Side-chain substitutions in a minibinder against a CdiI immunity protein

The binder covers a largely helical surface of a CdiI immunity protein domain-containing protein from Paraburkholderia, where aromatic rings lie among acidic side chains and exposed backbone. All structures and binding effects described here come from computation rather than measurement.

Target sequence: MKYYDLGQLIGGYFNEDFDYWGNTIEELVRACASGCTPEMINATVADIDRFKSDHAGNLDAAFEQEFGYQCDPTAWEQTTEAFLDKLKRLLLSE

Starting 90-residue minibinder: SNAALFAKRPNFSGRLHIKSAKAEYDEKEGLVVTLKGLDEDGKEVEIIQLQEPDKNALDTVNRLSKEPKDAVVQSKQKDGRVRINIWLIR

Computed backbone of the complex, before any changes:
């Protein structure tokens, strides 16, 4: 999978069962990161950066195609870019 | 006593060296995921979790059935049901 670590974050914590882990984007990222190594966190951040770079100018459609069966950022009141930027900021803050 | 591992450890969070994984449908319980492996201290751990099926979870269990892997595993219980997330360490 080309974006494996990002896929684990979104697929594991931002699906229809998100409320097992928390109720806000911040809580979900913290739940995910609490067990992660620094290497896994950095790989996820790198996946976010690479996803945005690979799909510049087509970000919404690419996100929907890759992750749309699990996650719609508008359900979290975010654009796709803002959602990804927020995930990255939270991962880097621990 | 072995069959009661679910009751002893309804929530788990940690690193496992996973030796085997399987998913089986139970008529009463639905999808049951069983992981067997070693924790960070080398202690044998068996995690038996009720899981709502989704493609990501099933794909991960299938990959684990082919060879042992290290993973971060987190499980959480809510309303008598259990969700497990398995994040393979590359």
């Amino acid at each position: 999978m080309k974006y494996y670590d990002l896929g684990q974050l979104i697929g594991g914590y931002f699906n229809e069962d998100f409320d097992y882990w928390g109720n806000t984007i911040e809580e979900l990222v913290r739940a995910c990161a609490s067990g992660c190594t620094p290497e896994m966190i950095n790989a996820t951040v790198a996946d976010i950066d690479r996803f945005k770079s690979d799909h510049a100018g087509n970000l919404d459609a690419a996100f929907e195609q890759e992750f749309g069966y699990q996650c719609d950022p508008t359900a979290w009141e975010q654009t796709t870019e803002a959602f990804l930027d927020k995930l990255k900021r939270l991962l880097l803050s621990e | 006593s072995n069959a009661a591992l679910f009751a002893k450890r309804p929530n788990f969070s940690g690193r496992l060296h996973i030796k085997s994984a399987k998913a089986e449908y139970d008529e009463k319980e639905g999808l049951v995921v069983t992981l067997k492996g070693l924790d960070e201290d080398g202690k044998e751990v068996e995690i038996i979790q009720l899981q709502e099926p989704d493609k990501n979870a099933l794909d991960t269990v299938n990959r684990l059935s082919k060879e042992p892997k290290d993973a971060v595993v987190q499980s959480k219980q809510k309303d008598g049901r259990v969700r497990i997330n398995i994040w393979l360490i590359r």

The starting binder engages mainly through its fourth and fifth strands. Its Trp87 lies against target Tyr4, Gln8, Cys32, Cys36 and Met40, while its Gln74, Lys76, Arg83 and Asn85 gather around target Trp21. Each mutant is made from the running best and compared with it.

The first mutant, E52D, is predicted to be tolerated, with no clear change in binding. Binder Glu52, in a loop, only grazes target Asp17, and the shorter aspartate makes no lasting contact. The starting design is kept.

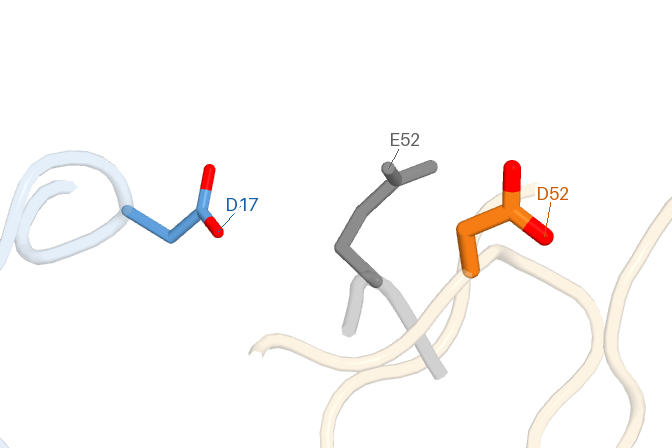
E52D beside target Asp17, with the old side chain gray, the new one orange and the target blue. Here and below, any dashes link polar atoms that lie close in one sampled model; the discussion ignores those that don't recur across predictions.

N62L, in the binder's first helix, is predicted to strengthen binding. Neither asparagine nor leucine holds a contact with the target here, although binder Gln51 gains a hydrogen bond to target Tyr20. The effect is presumably indirect. Leu62 is carried forward.

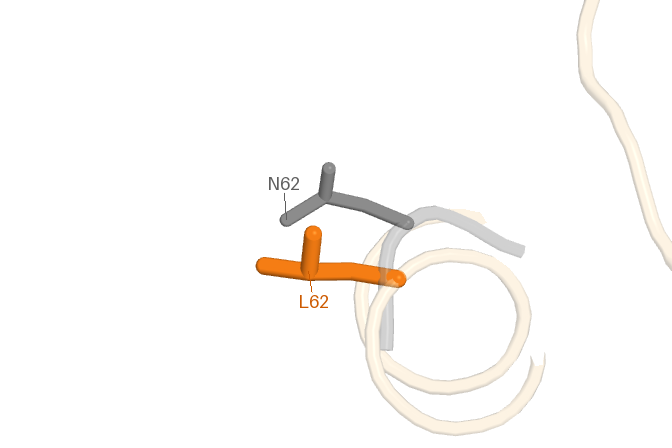
N62L, with no target residue near enough to be drawn.

Combining Q51R, R83Y and R90P is disfavored by the calculation. On the fifth strand, Tyr83 trades arginine's salt bridge with target Asp17 for a hydrogen bond to Asn15. In the binder's loops, Arg51 pairs with target Glu16 and Asp17, while Pro90 leaves target Tyr4 and Asp5 for Glu39 and Met40. The new contacts may not repay the loss of the original salt bridges.

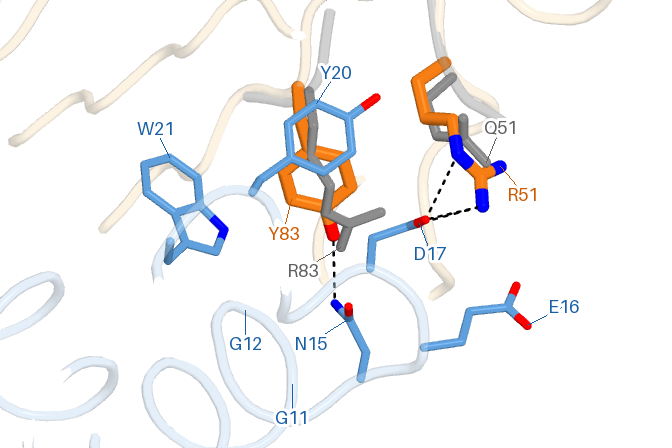
R83Y and Q51R near target Asn15, Glu16, Asp17, Tyr20 and Trp21.

The mutant carrying D54R and N85Q is expected to be a weaker binder. Its loop residue Arg54 gains salt bridges to target Glu16 and Asp17, and its strand residue Gln85 reproduces asparagine's contacts with target Gly12, Tyr13 and Trp21. These contacts do not explain the decline.

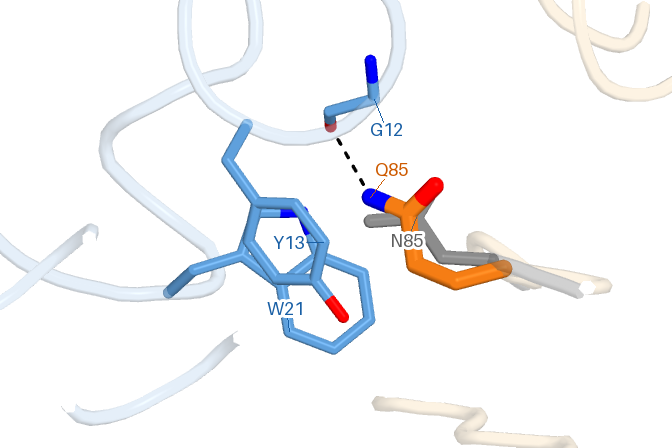
N85Q against target Gly12, Tyr13 and Trp21.

Together, Q74P, R81V and I89Y are predicted to be severely damaging. The mutant cannot be placed reliably on the target, so its contacts are unknown. Proline cannot reproduce the hydrogen bonds from binder Gln74 to target Tyr13, Ala31 and Ser34, and it may distort the fourth strand, but its effect is not isolated.

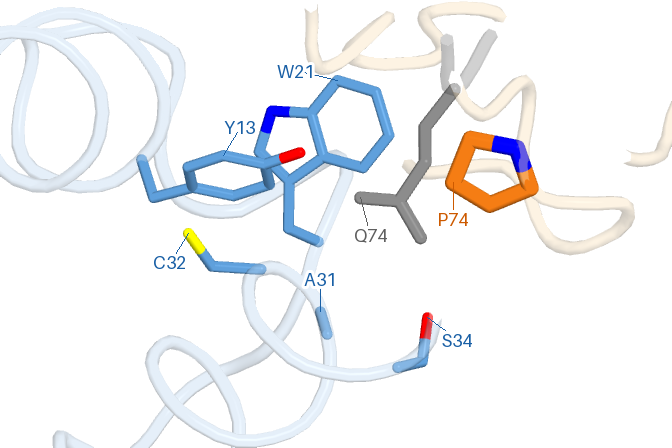
Q74P laid onto the earlier design's pose, near target Tyr13, Trp21, Ala31 and Ser34.

The calculation strongly disfavors Q74E with K76L and R81D. Binder Glu74 still bonds to target Tyr13 but loses Ser34 and the Ala31 backbone, plausibly because a carboxylate has no hydrogen to donate. Binder Leu76 preserves packing against target Tyr20 and Trp21, and binder Asp81 has no stable partner. All three substitutions also make the binder more negative, which probably suits this acidic surface poorly.

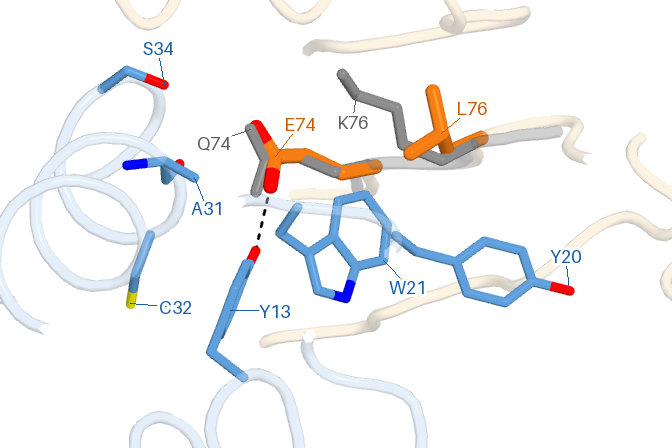
Q74E and K76L among target Tyr13, Tyr20, Trp21, Ala31 and Ser34.

R63K, Q74K and R81K are jointly predicted to strengthen binding. Binder Lys74 gives up glutamine's bond to target Tyr13 and now bonds to the backbone of Cys32 and Ser34 as well as Ala31. These residues lie where a target helix ends, and free carbonyl oxygens at such sites suit an ammonium group. Binder Val72 also gains contact with target Cys36. Because binder positions 63 and 81 stay marginal, Lys74 is the likeliest contributor, though it is not tested alone. All three enter the running best.

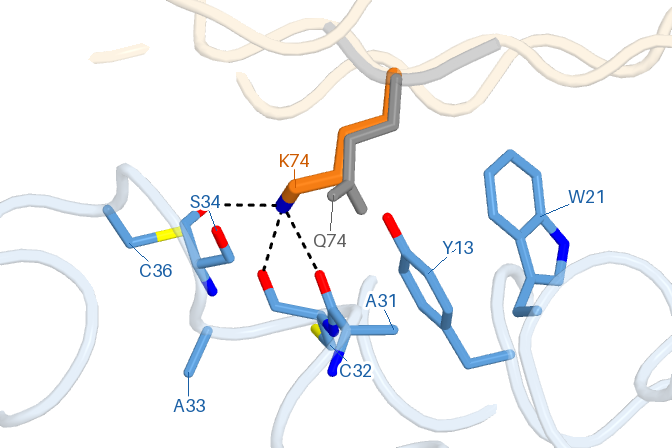
Q74K beside target Tyr13, Trp21, Ala31, Cys32 and Ser34.

Pairing R83F with L88F is predicted to weaken binding. Binder Phe83 rests against target Asp17 and Tyr20 but cannot form arginine's salt bridge, while binder Phe88 retains the backbone hydrogen bond to target Tyr4. As with R83Y, the missing charge is a plausible cause.

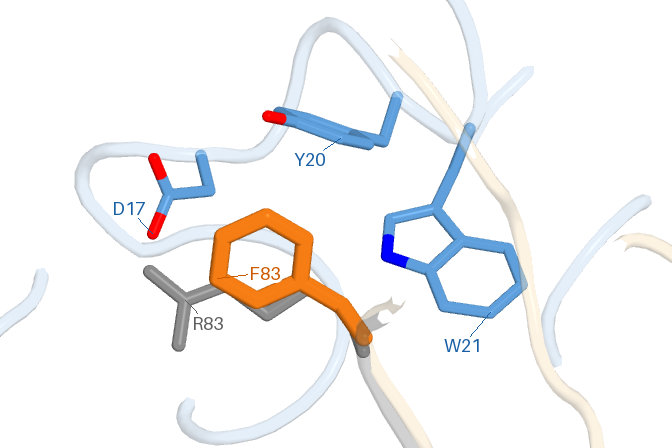
R83F near target Asp17, Tyr20 and Trp21.

With N56A, K74R and L88K, the design is expected to be a much weaker binder. No dependable bound arrangement emerges. Alanine removes the amide through which binder Asn56 bonds to the target's Gly7 backbone, and arginine may be too bulky for the site of binder Lys74, but the causes cannot be separated.

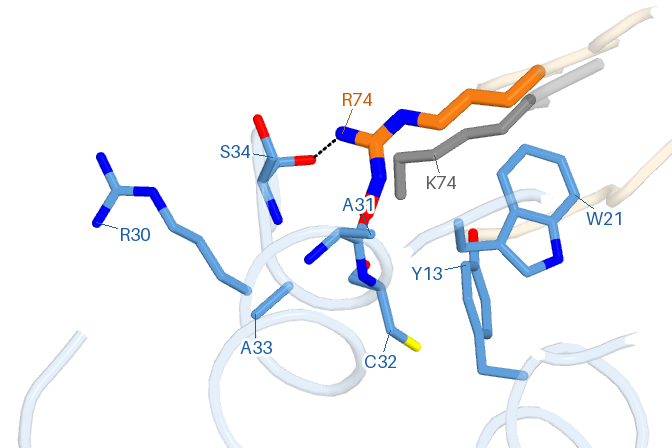
K74R with target Tyr13, Trp21 and the stretch from Arg30 to Ser34.

Q51D is predicted to leave binding about the same. The new loop aspartate forms a hydrogen bond to target Tyr20, which glutamine now only brushes, but it also approaches the negative charge of target Asp17. The two effects may cancel, and the substitution is not retained.

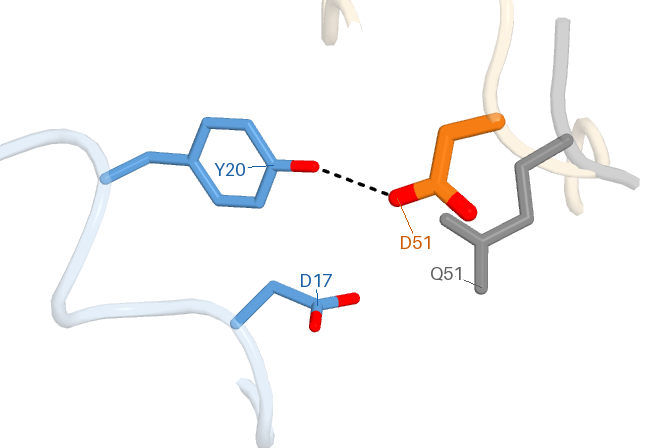
Q51D near target Asp17 and Tyr20.

K76R together with L88A is predicted to be damaging. Binder Arg76 lies against target Tyr20 and Trp21 as lysine does, whereas binder Ala88 loses the backbone hydrogen bond to target Tyr4. Since leucine and phenylalanine both support that bond, a large hydrophobic side chain may help position the strand.

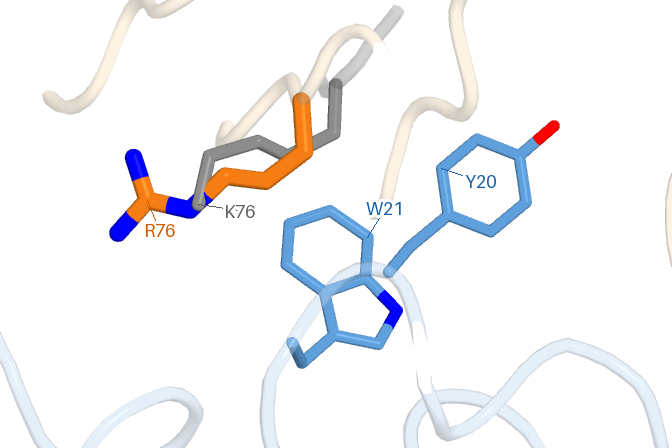
K76R against target Tyr20 and Trp21.

On its own, K74Y is predicted to weaken binding greatly. The ring contacts target Tyr13, Trp21 and Ala31, but lysine's hydrogen bonds to the target backbone disappear, and binder Val72 loses target Cys36. This substitution isolates position 74 and suggests that aromatic packing cannot replace polar bonding at the helix end.

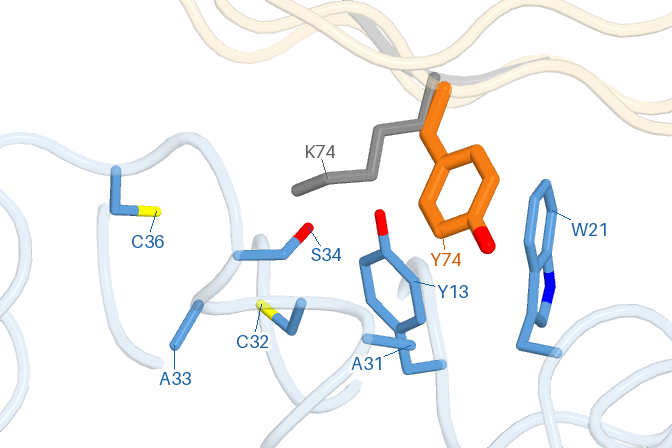
K74Y among target Tyr13, Trp21, Ala31, Cys32 and Ser34.

The combination of E52D, D54S and A57L is favored by the calculation. The binder's loop residues Asp52 and Ser54 only skim the target, and its helical Leu57 makes no persistent contact. The gains appear elsewhere: binder Lys55 meets target Tyr69, binder Lys78 bonds to the backbone of target Asp19, and binder Lys81 settles against target Tyr20. A small repositioning could be responsible, although E52D alone made no clear difference earlier. All three substitutions are kept.

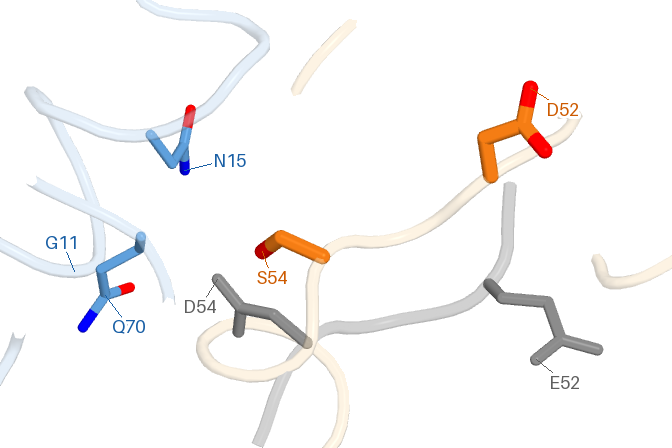
D54S and E52D with target Gly11, Asn15 and Gln70.

A mutant with K55R and I89W is expected to bind far more weakly. Binder Arg55 still contacts target Tyr69, and binder Trp89 still contacts target Met40, but binder Val72 parts from target Cys36. The bulky indole may crowd this corner, though the contacts hardly account for so large an effect.

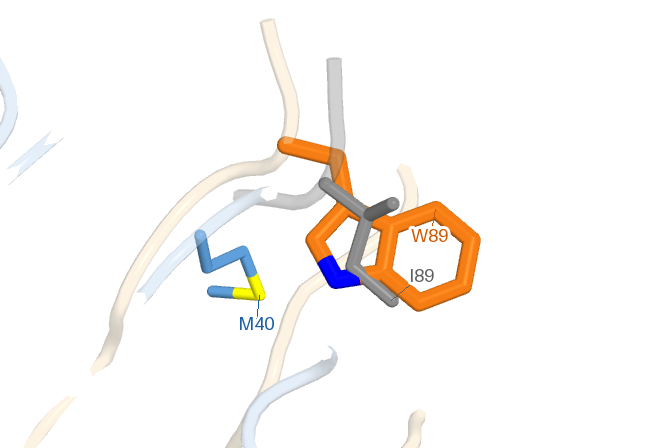
I89W beside target Met40.

E44K and T60S are together predicted to be advantageous. Binder position 44, on the third strand, has no regular target contact before or after, and helical Ser60 stays at the fringe of target Gln8, as threonine does. The contacts offer no explanation, although added positive charge could attract the acidic target from a distance. This mutant becomes the running best.

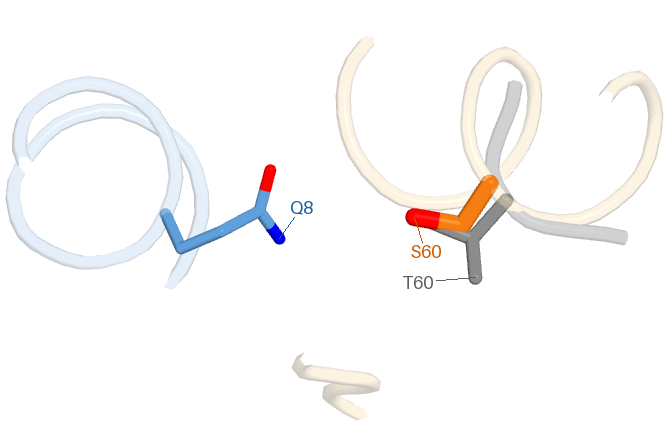
T60S near target Gln8.

The calculation disfavors N56D, in the first helix. In the running best, binder Asn56 hydrogen-bonds to target Gln8 and lies against Gly11. Aspartate keeps that packing but bonds to target Gln70 instead. Losing the amide donor, adding negative charge, or both may explain the cost.

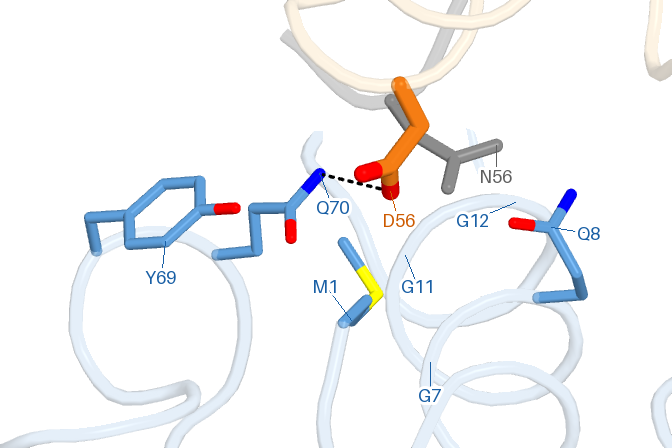
N56D among target Gly7, Gln8, Gly11 and Gln70.

Introducing K74Y with I86M and R90K is predicted to be highly damaging. Binder Tyr74 again forfeits lysine's hydrogen bonds, keeping only contact with target Trp21. Binder Met86 loses the backbone bond to target Gln8, and binder Lys90 keeps the salt bridge with target Asp5 but leaves Tyr4. Given its effect alone, K74Y could account for much of the decline.

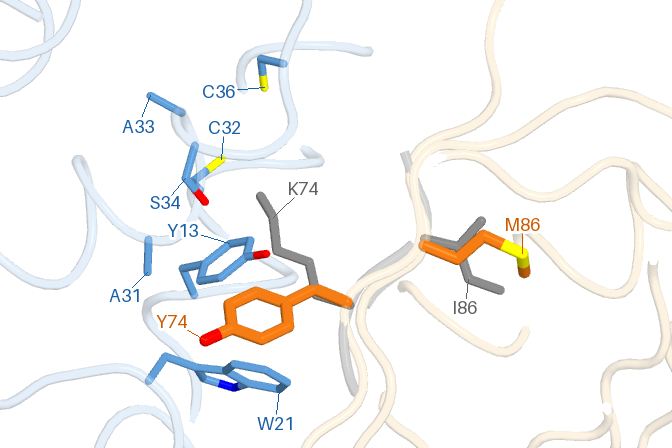
K74Y and I86M, with target Tyr13, Trp21, Ala31, Ser34 and Cys36.

The best design overall carries E44K, E52D, D54S, A57L, T60S, N62L, R63K, Q74K and R81K. It is expected to be a much stronger binder than the starting design, and its interface is modelled with confidence.

Final sequence: SNAALFAKRPNFSGRLHIKSAKAEYDEKEGLVVTLKGLDEDGKKVEIIQLQDPSKNLLDSVLKLSKEPKDAVVKSKQKDGKVRINIWLIR

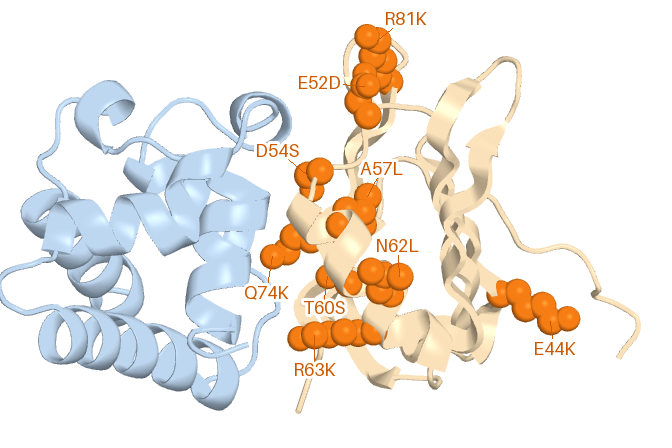
The final complex, with the target pale blue, the binder pale orange and side chains that differ from the start as orange spheres.

Against this target, the predictions favor lysine at binder position 74, bonding to the target backbone at Ala31, Cys32 and Ser34, and a neutral amide at binder position 56, beside target Gln8. Long basic side chains appear to suit the mixed acidic and aromatic surface: binder Lys78, Arg83 and Arg90 pair with target Asp19, Asp17 and Asp5, respectively, while binder Lys55, Lys76 and Lys81 lie against aromatic rings. Binder Val72, Trp87 and Ile89 supply hydrophobic packing around target Met40, although the first two are never varied. Binder Asn85 and the backbone at positions 86 and 88 secure the fifth strand with hydrogen bonds.

The calculations most clearly disfavor tyrosine at binder position 74 and aspartate at 56. With less certainty, because the substitutions come in groups, they also argue against proline, glutamate or arginine at 74, aromatic residues at 83 or 89, and changes that loosen the fifth strand's backbone hydrogen bonds to the target.